# Mutating a helical minibinder against an acyl-CoA thioester hydrolase

The starting design was a 78-residue minibinder that laid two helices across strands and loops of an acyl-CoA thioester hydrolase from Spirochaetota. All structures and binding effects described here were predicted, not measured.

Target sequence: MKCSSFLTVRSYECDSYSHVNNAVYLNYLEFARMDYLNQIGFPYNDVVKAGYFLYVTHVDIHYKASAFLNDKIIIETTPVKLGAVSGTLHQIIRKEDGTVCAEADVTWASVKNGGIPAKLPKEFLVEGLKP

Starting binder: SKSIEEIILERLQKPYERLVEALNTIYDAIEEADKKGELGGKKDEIEKAVEAAAEVEANKLAKARAPVEARKRARDNQ

Backbone model:
Amino acid sequence: MKCSSFLTVRSYECDSYSHVNNAVYLNYLEFARMDYLNQIGFPYNDVVKAGYFLYVTHVDIHYKASAFLNDKIIIETTPVKLGAVSGTLHQIIRKEDGTVCAEADVTWASVKNGGIPAKLPKEFLVEGLKP
Amino acid sequence: SKSIEEIILERLQKPYERLVEALNTIYDAIEEADKKGELGGKKDEIEKAVEAAAEVEANKLAKARAPVEARKRARDNQ
Repeated sequence: MKCSSFLTVRSYECDSYSHVNNAVYLNYLEFARMDYLNQIGFPYNDVVKAGYFLYVTHVDIHYKASAFLNDKIIIETTPVKLGAVSGTLHQIIRKEDGTVCAEADVTWASVKNGGIPAKLPKEFLVEGLKP
Repeated sequence: SKSIEEIILERLQKPYERLVEALNTIYDAIEEADKKGELGGKKDEIEKAVEAAAEVEANKLAKARAPVEARKRARDNQ
């Protein structure tokens, strides 16, 4: 299920050149992934109580345009792959005018006991995780 | 620029990604065989064995990472 998340660029996210630092885009992607999980009803607290964690194993990001202080940002998150122990989300960071600032593929793994890849129990495989 | 510790940890990430990919493939094969009735009711037994093997491989990678992570923490605290 495709989800949108929203934020407005804050002053401490910009470097001395008034544009958002490239590293901050990774923070925007993380914010949007947590918001996506909330929107699809992923039962994060129950998953953690069962001993599971979603670990990001790879991020492939492309920087396309600058964002600036007070720009309104829209982050789209779309599941594009779901396997037994991992999945891939496609994320796009845009300005309100449609300008694409960054685009990424983020791969996560379902892990237990601090890093062992494991299948999520079926009760946690909510519909929104599926491409 | 990246430290030597950061470079090594990045390189050790690829075997972990390969383990994850292998497990996806193995579990897909198990599901396919189960659908065809080819497992003879042993799906749970086979998945337990896969999980045990995954634990062994994940622990090998964690053991390789631990000293490099410790050196990085010590270096970052200087």

On the binder's first helix, Tyr16, Leu19, Val20 and Leu23 gathered around target Pro117, while binder Asn24 hydrogen-bonded to the target's Ala84–Ser86 stretch. The second helix covered target Ile116. At the edges, binder Glu31 and Glu47 paired with target Lys119, and binder Glu51 with target Lys112.

## Step 1: V20L+L23V+E51A+E55R

Binder Val20 and Leu23 had touched target Pro117, while binder Glu51 and Glu55 met target Lys112 and Ile116, respectively. Following these mutations, the complex showed impaired predicted binding, and the starting design remained the current lead.

Binder Leu20 added target Thr57, but position 23 traded target Pro117 for Val85, and the Lys112 salt bridge disappeared. Those losses may have outweighed the gain.

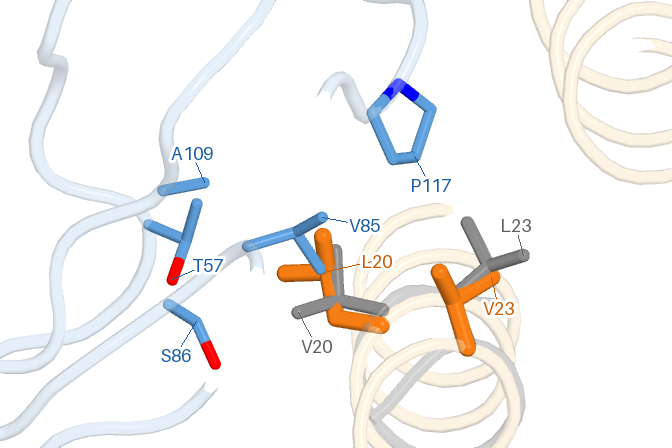
V20L and L23V near target Val85, Ala109 and Pro117, with old side chains gray, new ones orange and target residues blue. These views use one predicted model apiece and draw its polar contacts as dashes; some don't hold up in repeat predictions, and the text doesn't count them.

## Step 2: Y16W+E55R

Binder Tyr16 had rested against target Tyr55, Thr57 and Pro117, and binder Glu55 against target Ile116. The double mutant was predicted to bind more loosely than the current lead.

The tryptophan reached target Ala109 and Val111, but binder Val20 lost Ala109, and binder Gln13 lost its hydrogen bond to target Thr57. The larger ring may have crowded its neighbors.

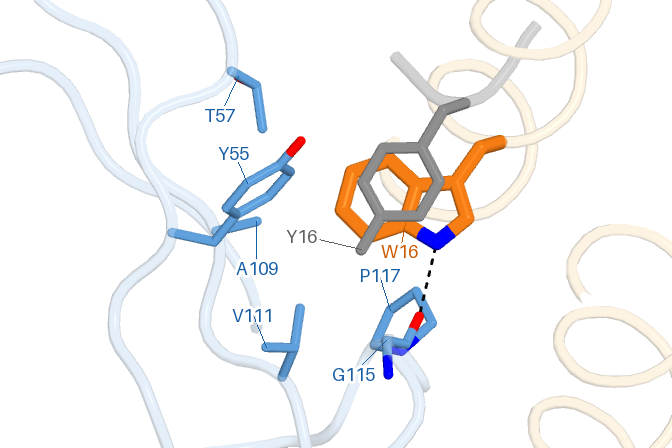
Y16W among target Tyr55, Thr57, Val111 and Pro117.

## Step 3: V20G+L23N+E47A+E55D

Binder Val20 and Leu23 had covered target Pro117, with the two glutamates meeting target Lys119 and Ile116. After these mutations, the target was expected to be bound far worse than by the current lead.

No reliable placement emerged. Stripping out hydrophobic side chains and putting glycine in a helix plausibly undermined the interface core.

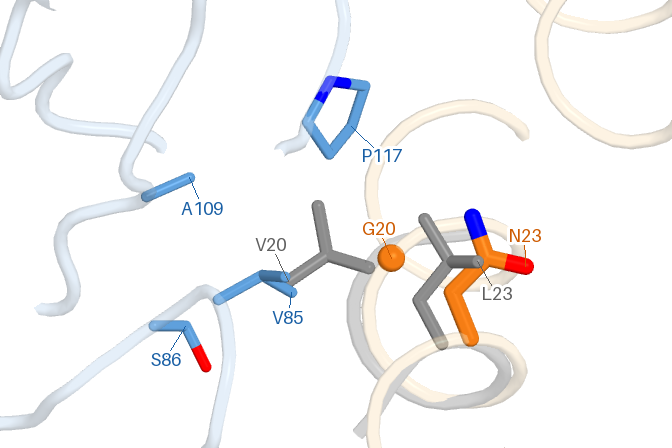
V20G and L23N laid onto the earlier pose, near target Val85, Ala109 and Pro117.

## Step 4: E17P+Y27W+E31D+E47D

Binder Glu17 had grazed target Thr57 and His58, binder Tyr27 lay on target Ala84, Val85 and Lys119, and the other two glutamates paired with that lysine. Predicted affinity for this variant fell sharply.

The tryptophan kept the tyrosine's partners, but the binder shifted, and its Tyr16 left target Tyr55 and Thr57. Proline, which cannot donate a helical backbone hydrogen bond, was a likely contributor.

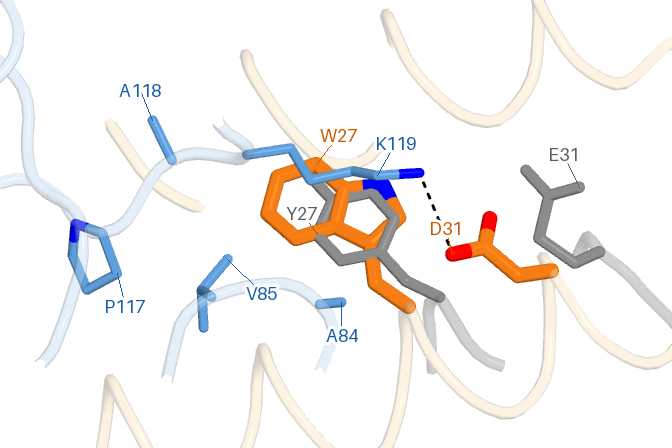
Y27W and E31D beside target Ala84, Val85 and Lys119.

## Step 5: E47D+E51D

These binder glutamates had formed salt bridges with target Lys119 and Lys112. The computed effect of shortening both was about neutral, so the current lead stayed.

Binder Asp47 still reached its lysine, whereas Asp51 had no lasting partner. The bridge to target Lys112 therefore looked dispensable, as exposed salt bridges often are.

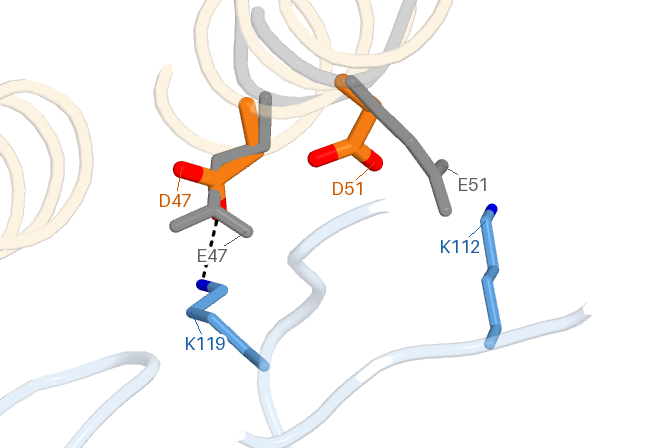
E47D and E51D with target Lys112 and Lys119.

## Step 6: P15R+N24D+E55K+A66K

Binder Asn24 had hydrogen-bonded to target Ser86 and the backbone of Ala84 and Val85. Binder Glu55 touched target Ile116, while binder Pro15 and Ala66 had no regular partner. What followed was a predicted enhancement of binding, and all four mutations entered the current lead.

Binder Asp24 kept those bonds and added the backbone of target Ser86, and binder Lys55 stayed on Ile116. A carboxylate suits a loop presenting backbone NH groups, although removing a helical proline may also have helped.

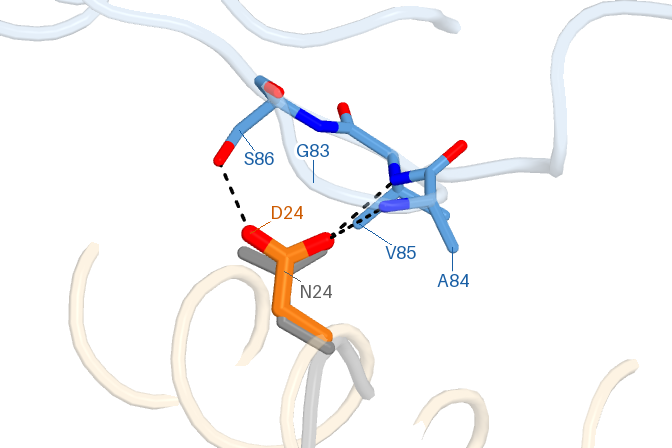
N24D against target Gly83, Ala84, Val85 and Ser86.

## Step 7: L19I+L23Q+E31D+K55I

Both binder leucines had touched target Pro117, while binder Glu31 and Lys55 met target Lys119 and Ile116. With these mutations, the modelled complex showed greatly impaired binding.

In the binder, Ile19 lost contact, Asp31 hardly reached its lysine, and Ile55 kept its partner. Binder Gln23 set a polar side chain against target Pro117, probably a poor match for that nonpolar ring.

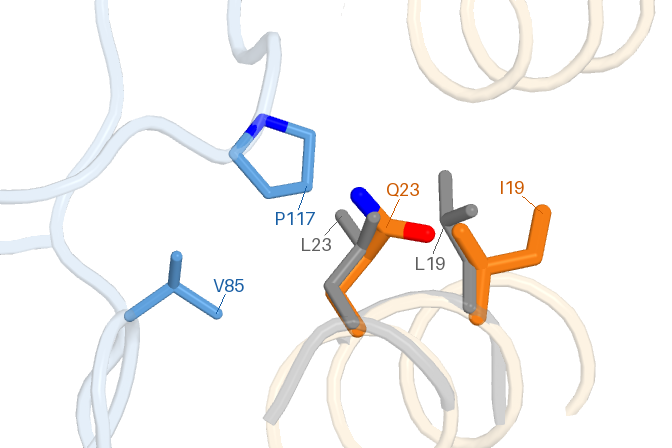
L23Q and L19I near target Val85 and Pro117.

## Step 8: R11P+D24N

Binder Arg11 had made no persistent contact, while Asp24 held the target's Ala84–Ser86 backbone. The resulting design was computed to be a looser binder than the current lead.

Restoring asparagine removed the bond to the backbone of target Ser86. That supported a preference for aspartate, but the new helical proline could also explain the decline.

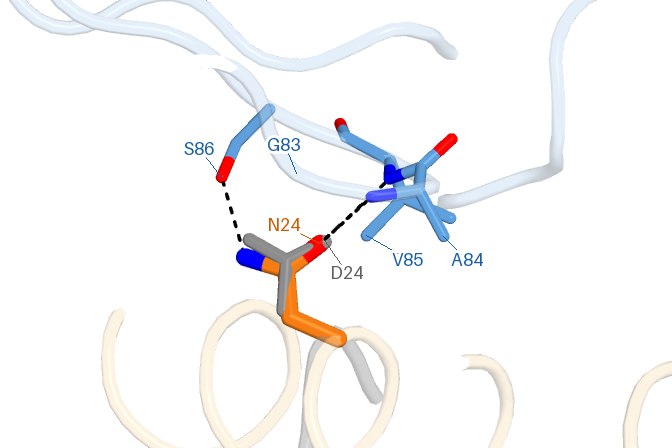
D24N beside target Gly83 through Ser86.

## Step 9: V20A+D24K+E47D+E51Q

Binder Val20 had contacted target Ala109 and Pro117, the aspartate held target Ala84–Ser86, and the glutamates paired with target Lys119 and Lys112. Following these changes, the target was predicted to be bound far less well than by the current lead.

The binder could not be placed with confidence. Lysine cannot accept hydrogen bonds as aspartate does, making position 24 a reasonable suspect alongside the smaller side chain at 20.

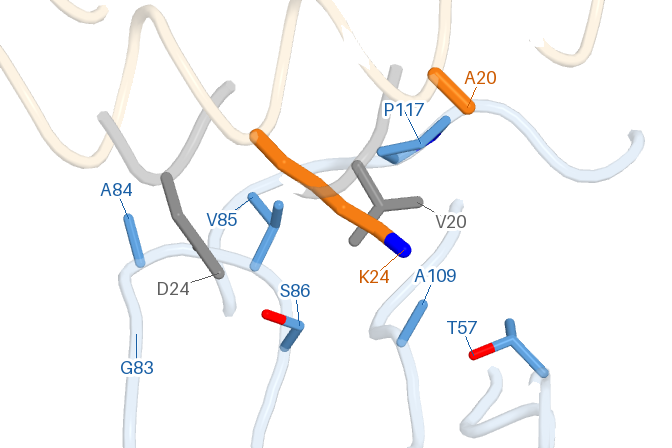
D24K and V20A laid onto the earlier pose, with target Gly83–Ser86, Ala109 and Pro117.

## Step 10: I8L+A58N

Binder Ile8 had no stable target partner, and binder Ala58 touched target Ile116. Predicted affinity stayed about the same, and neither mutation was kept.

Binder Asn58 added a hydrogen bond to the backbone of target Gly114, while the bridge to target Lys112 dropped out. The new bond may only have repaid the cost of displacing water.

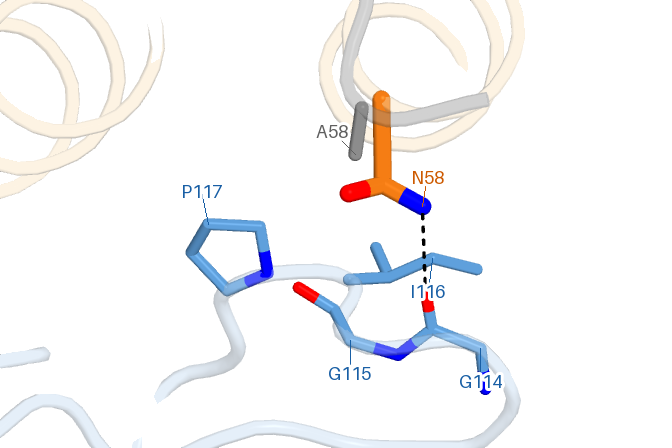
A58N next to target Gly114, Gly115 and Ile116.

## Step 11: A58Y+A62E

Binder Ala58 had offered target Ile116 just a methyl group, and binder Ala62 made no consistent contact. The predicted effect on binding was an improvement, and this variant became the current lead.

Binder Tyr58 covered target Gly115 as well as Ile116, while binder Glu62 found no partner. Glycine leaves backbone exposed for a ring to lie on, which may explain the gain, though the tyrosine was never tested alone.

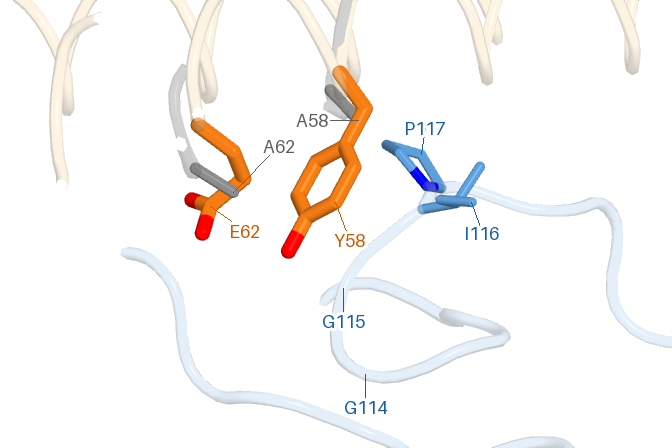
A58Y and A62E with target Gly114 through Pro117.

## Step 12: Q13V+Y16F+E51K+Y58A

Binder Gln13 and Tyr16 had hydrogen-bonded to the backbone of target Thr57 and Gly115. Binder Glu51 paired with target Lys112, and binder Tyr58 covered target Gly115 and Ile116. Changing all four brought a predicted impairment.

Both hydrogen bonds and the salt bridge vanished, and binder Ala58 reached only Ile116. The phenylalanine preserved contact with target Thr57 and Pro117, which may have limited the damage.

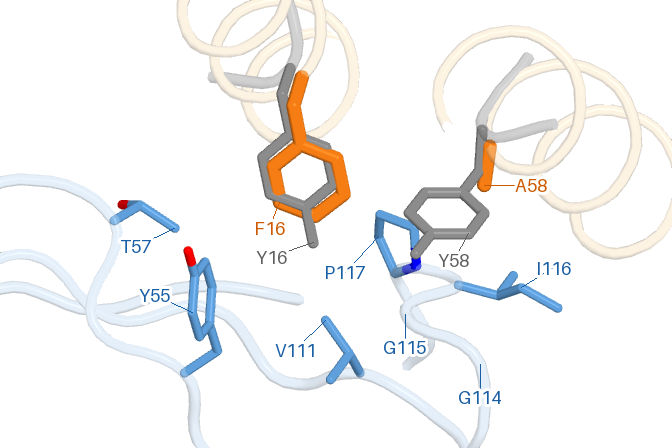
Y16F and Y58A around target Thr57, Gly115, Ile116 and Pro117.

## Step 13: E17Q+D24S+Y27L+K43R

Binder Glu17 had touched target His58, binder Asp24 and Tyr27 engaged the loop around target Val85, and binder Lys43 sat near target Lys119 and Lys122. Following these mutations, the complex showed much poorer predicted binding.

The binder moved, its Ser24 made none of the aspartate's hydrogen bonds, and its Tyr16 left target Thr57 and Pro117. Losing the loop anchor probably let the helix slide.

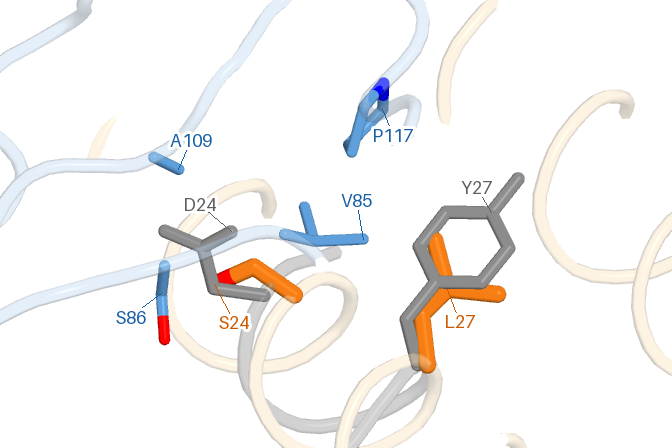
D24S and Y27L near target Val85, Ser86 and Pro117, with the old binder laid onto the new pose.

## Step 14: Y16T+L23V+D24N+A54V

Binder Tyr16 and Leu23 had pressed on target Pro117, which binder Ala54 only brushed, and the aspartate held target Ala84–Ser86. This variant was modelled as a much looser binder than the current lead.

Binder Val54 gained Pro117, but binder positions 16, 19 and 23 all lost it, and the asparagine missed the backbone of target Ser86. The smaller side chains apparently could not sustain the hydrophobic cluster.

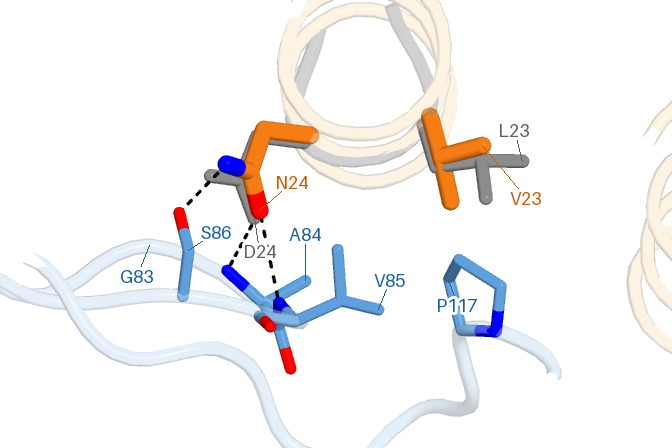
D24N and L23V with target Gly83–Ser86 and Pro117.

## Step 15: E17D+D24S+E47A+E51Q

These acidic binder residues had contacted target His58, Ala84–Ser86, Lys119 and Lys112, in that order. Once they were mutated, the target was expected to be held far more weakly than by the current lead.

Binder Asp17 found a hydrogen bond to target Tyr55, but both salt bridges went, and the serine only skimmed target Val85 and Ser86. As in step 13, serine seemed too short to replace aspartate.

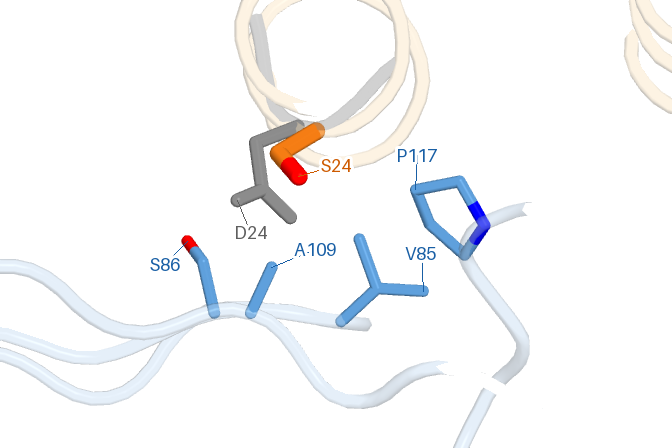
D24S near target Val85 and Ser86, with the old binder laid onto the new pose.

## Step 16: Y16P+E47W

Binder Tyr16 had engaged target Thr57, Gly115 and Pro117, and binder Glu47 paired with target Lys119. Predicted affinity dropped steeply.

The binding arrangement was too uncertain to interpret. Proline removed a central ring and probably distorted the helix, while tryptophan could not supply a salt bridge.

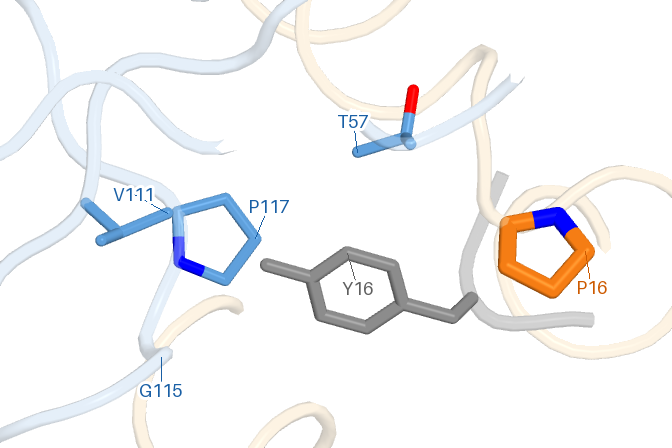
Y16P laid onto the earlier pose, with target Thr57, Val111, Gly115 and Pro117.

## What this target wants from a binder

The best design came from step 11 and was predicted to bind far better than the start. It carried P15R+N24D+E55K+A58Y+A62E+A66K.

Final binder: SKSIEEIILERLQKRYERLVEALDTIYDAIEEADKKGELGGKKDEIEKAVEAAAKVEYNKLEKARKPVEARKRARDNQ

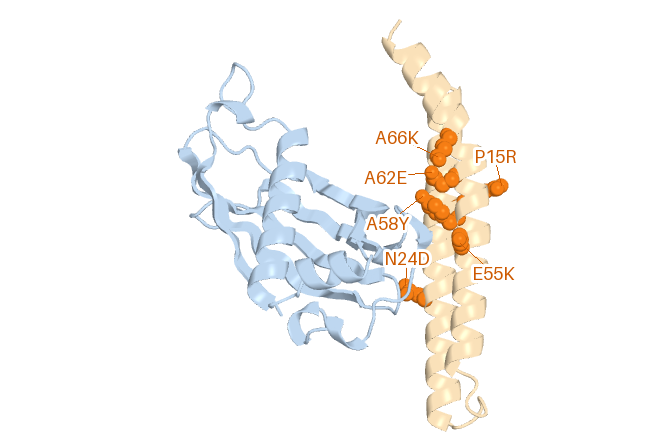
The final complex, with the target pale blue, the binder pale orange and side chains that differ from the start as orange spheres.

Mutations always came in groups, so individual preferences remained inferences. The predictions favored a hydrophobic cluster of binder Tyr16, Leu19, Val20 and Leu23 around target Pro117, with the tyrosine also bonding to the backbone of target Gly115. They favored aspartate at binder position 24 to accept hydrogen bonds from target Ala84–Ser86, with binder Tyr27 alongside, and tyrosine at binder position 58 over target Gly115 and Ile116.

At the rim, either acid at binder position 47 could pair with target Lys119, while the bridge to target Lys112 seemed optional. The predictions disfavored variants that put proline into the first helix, enlarged Tyr16 to tryptophan, made the cluster smaller or more polar, or replaced binder Asp24 with asparagine, serine or lysine.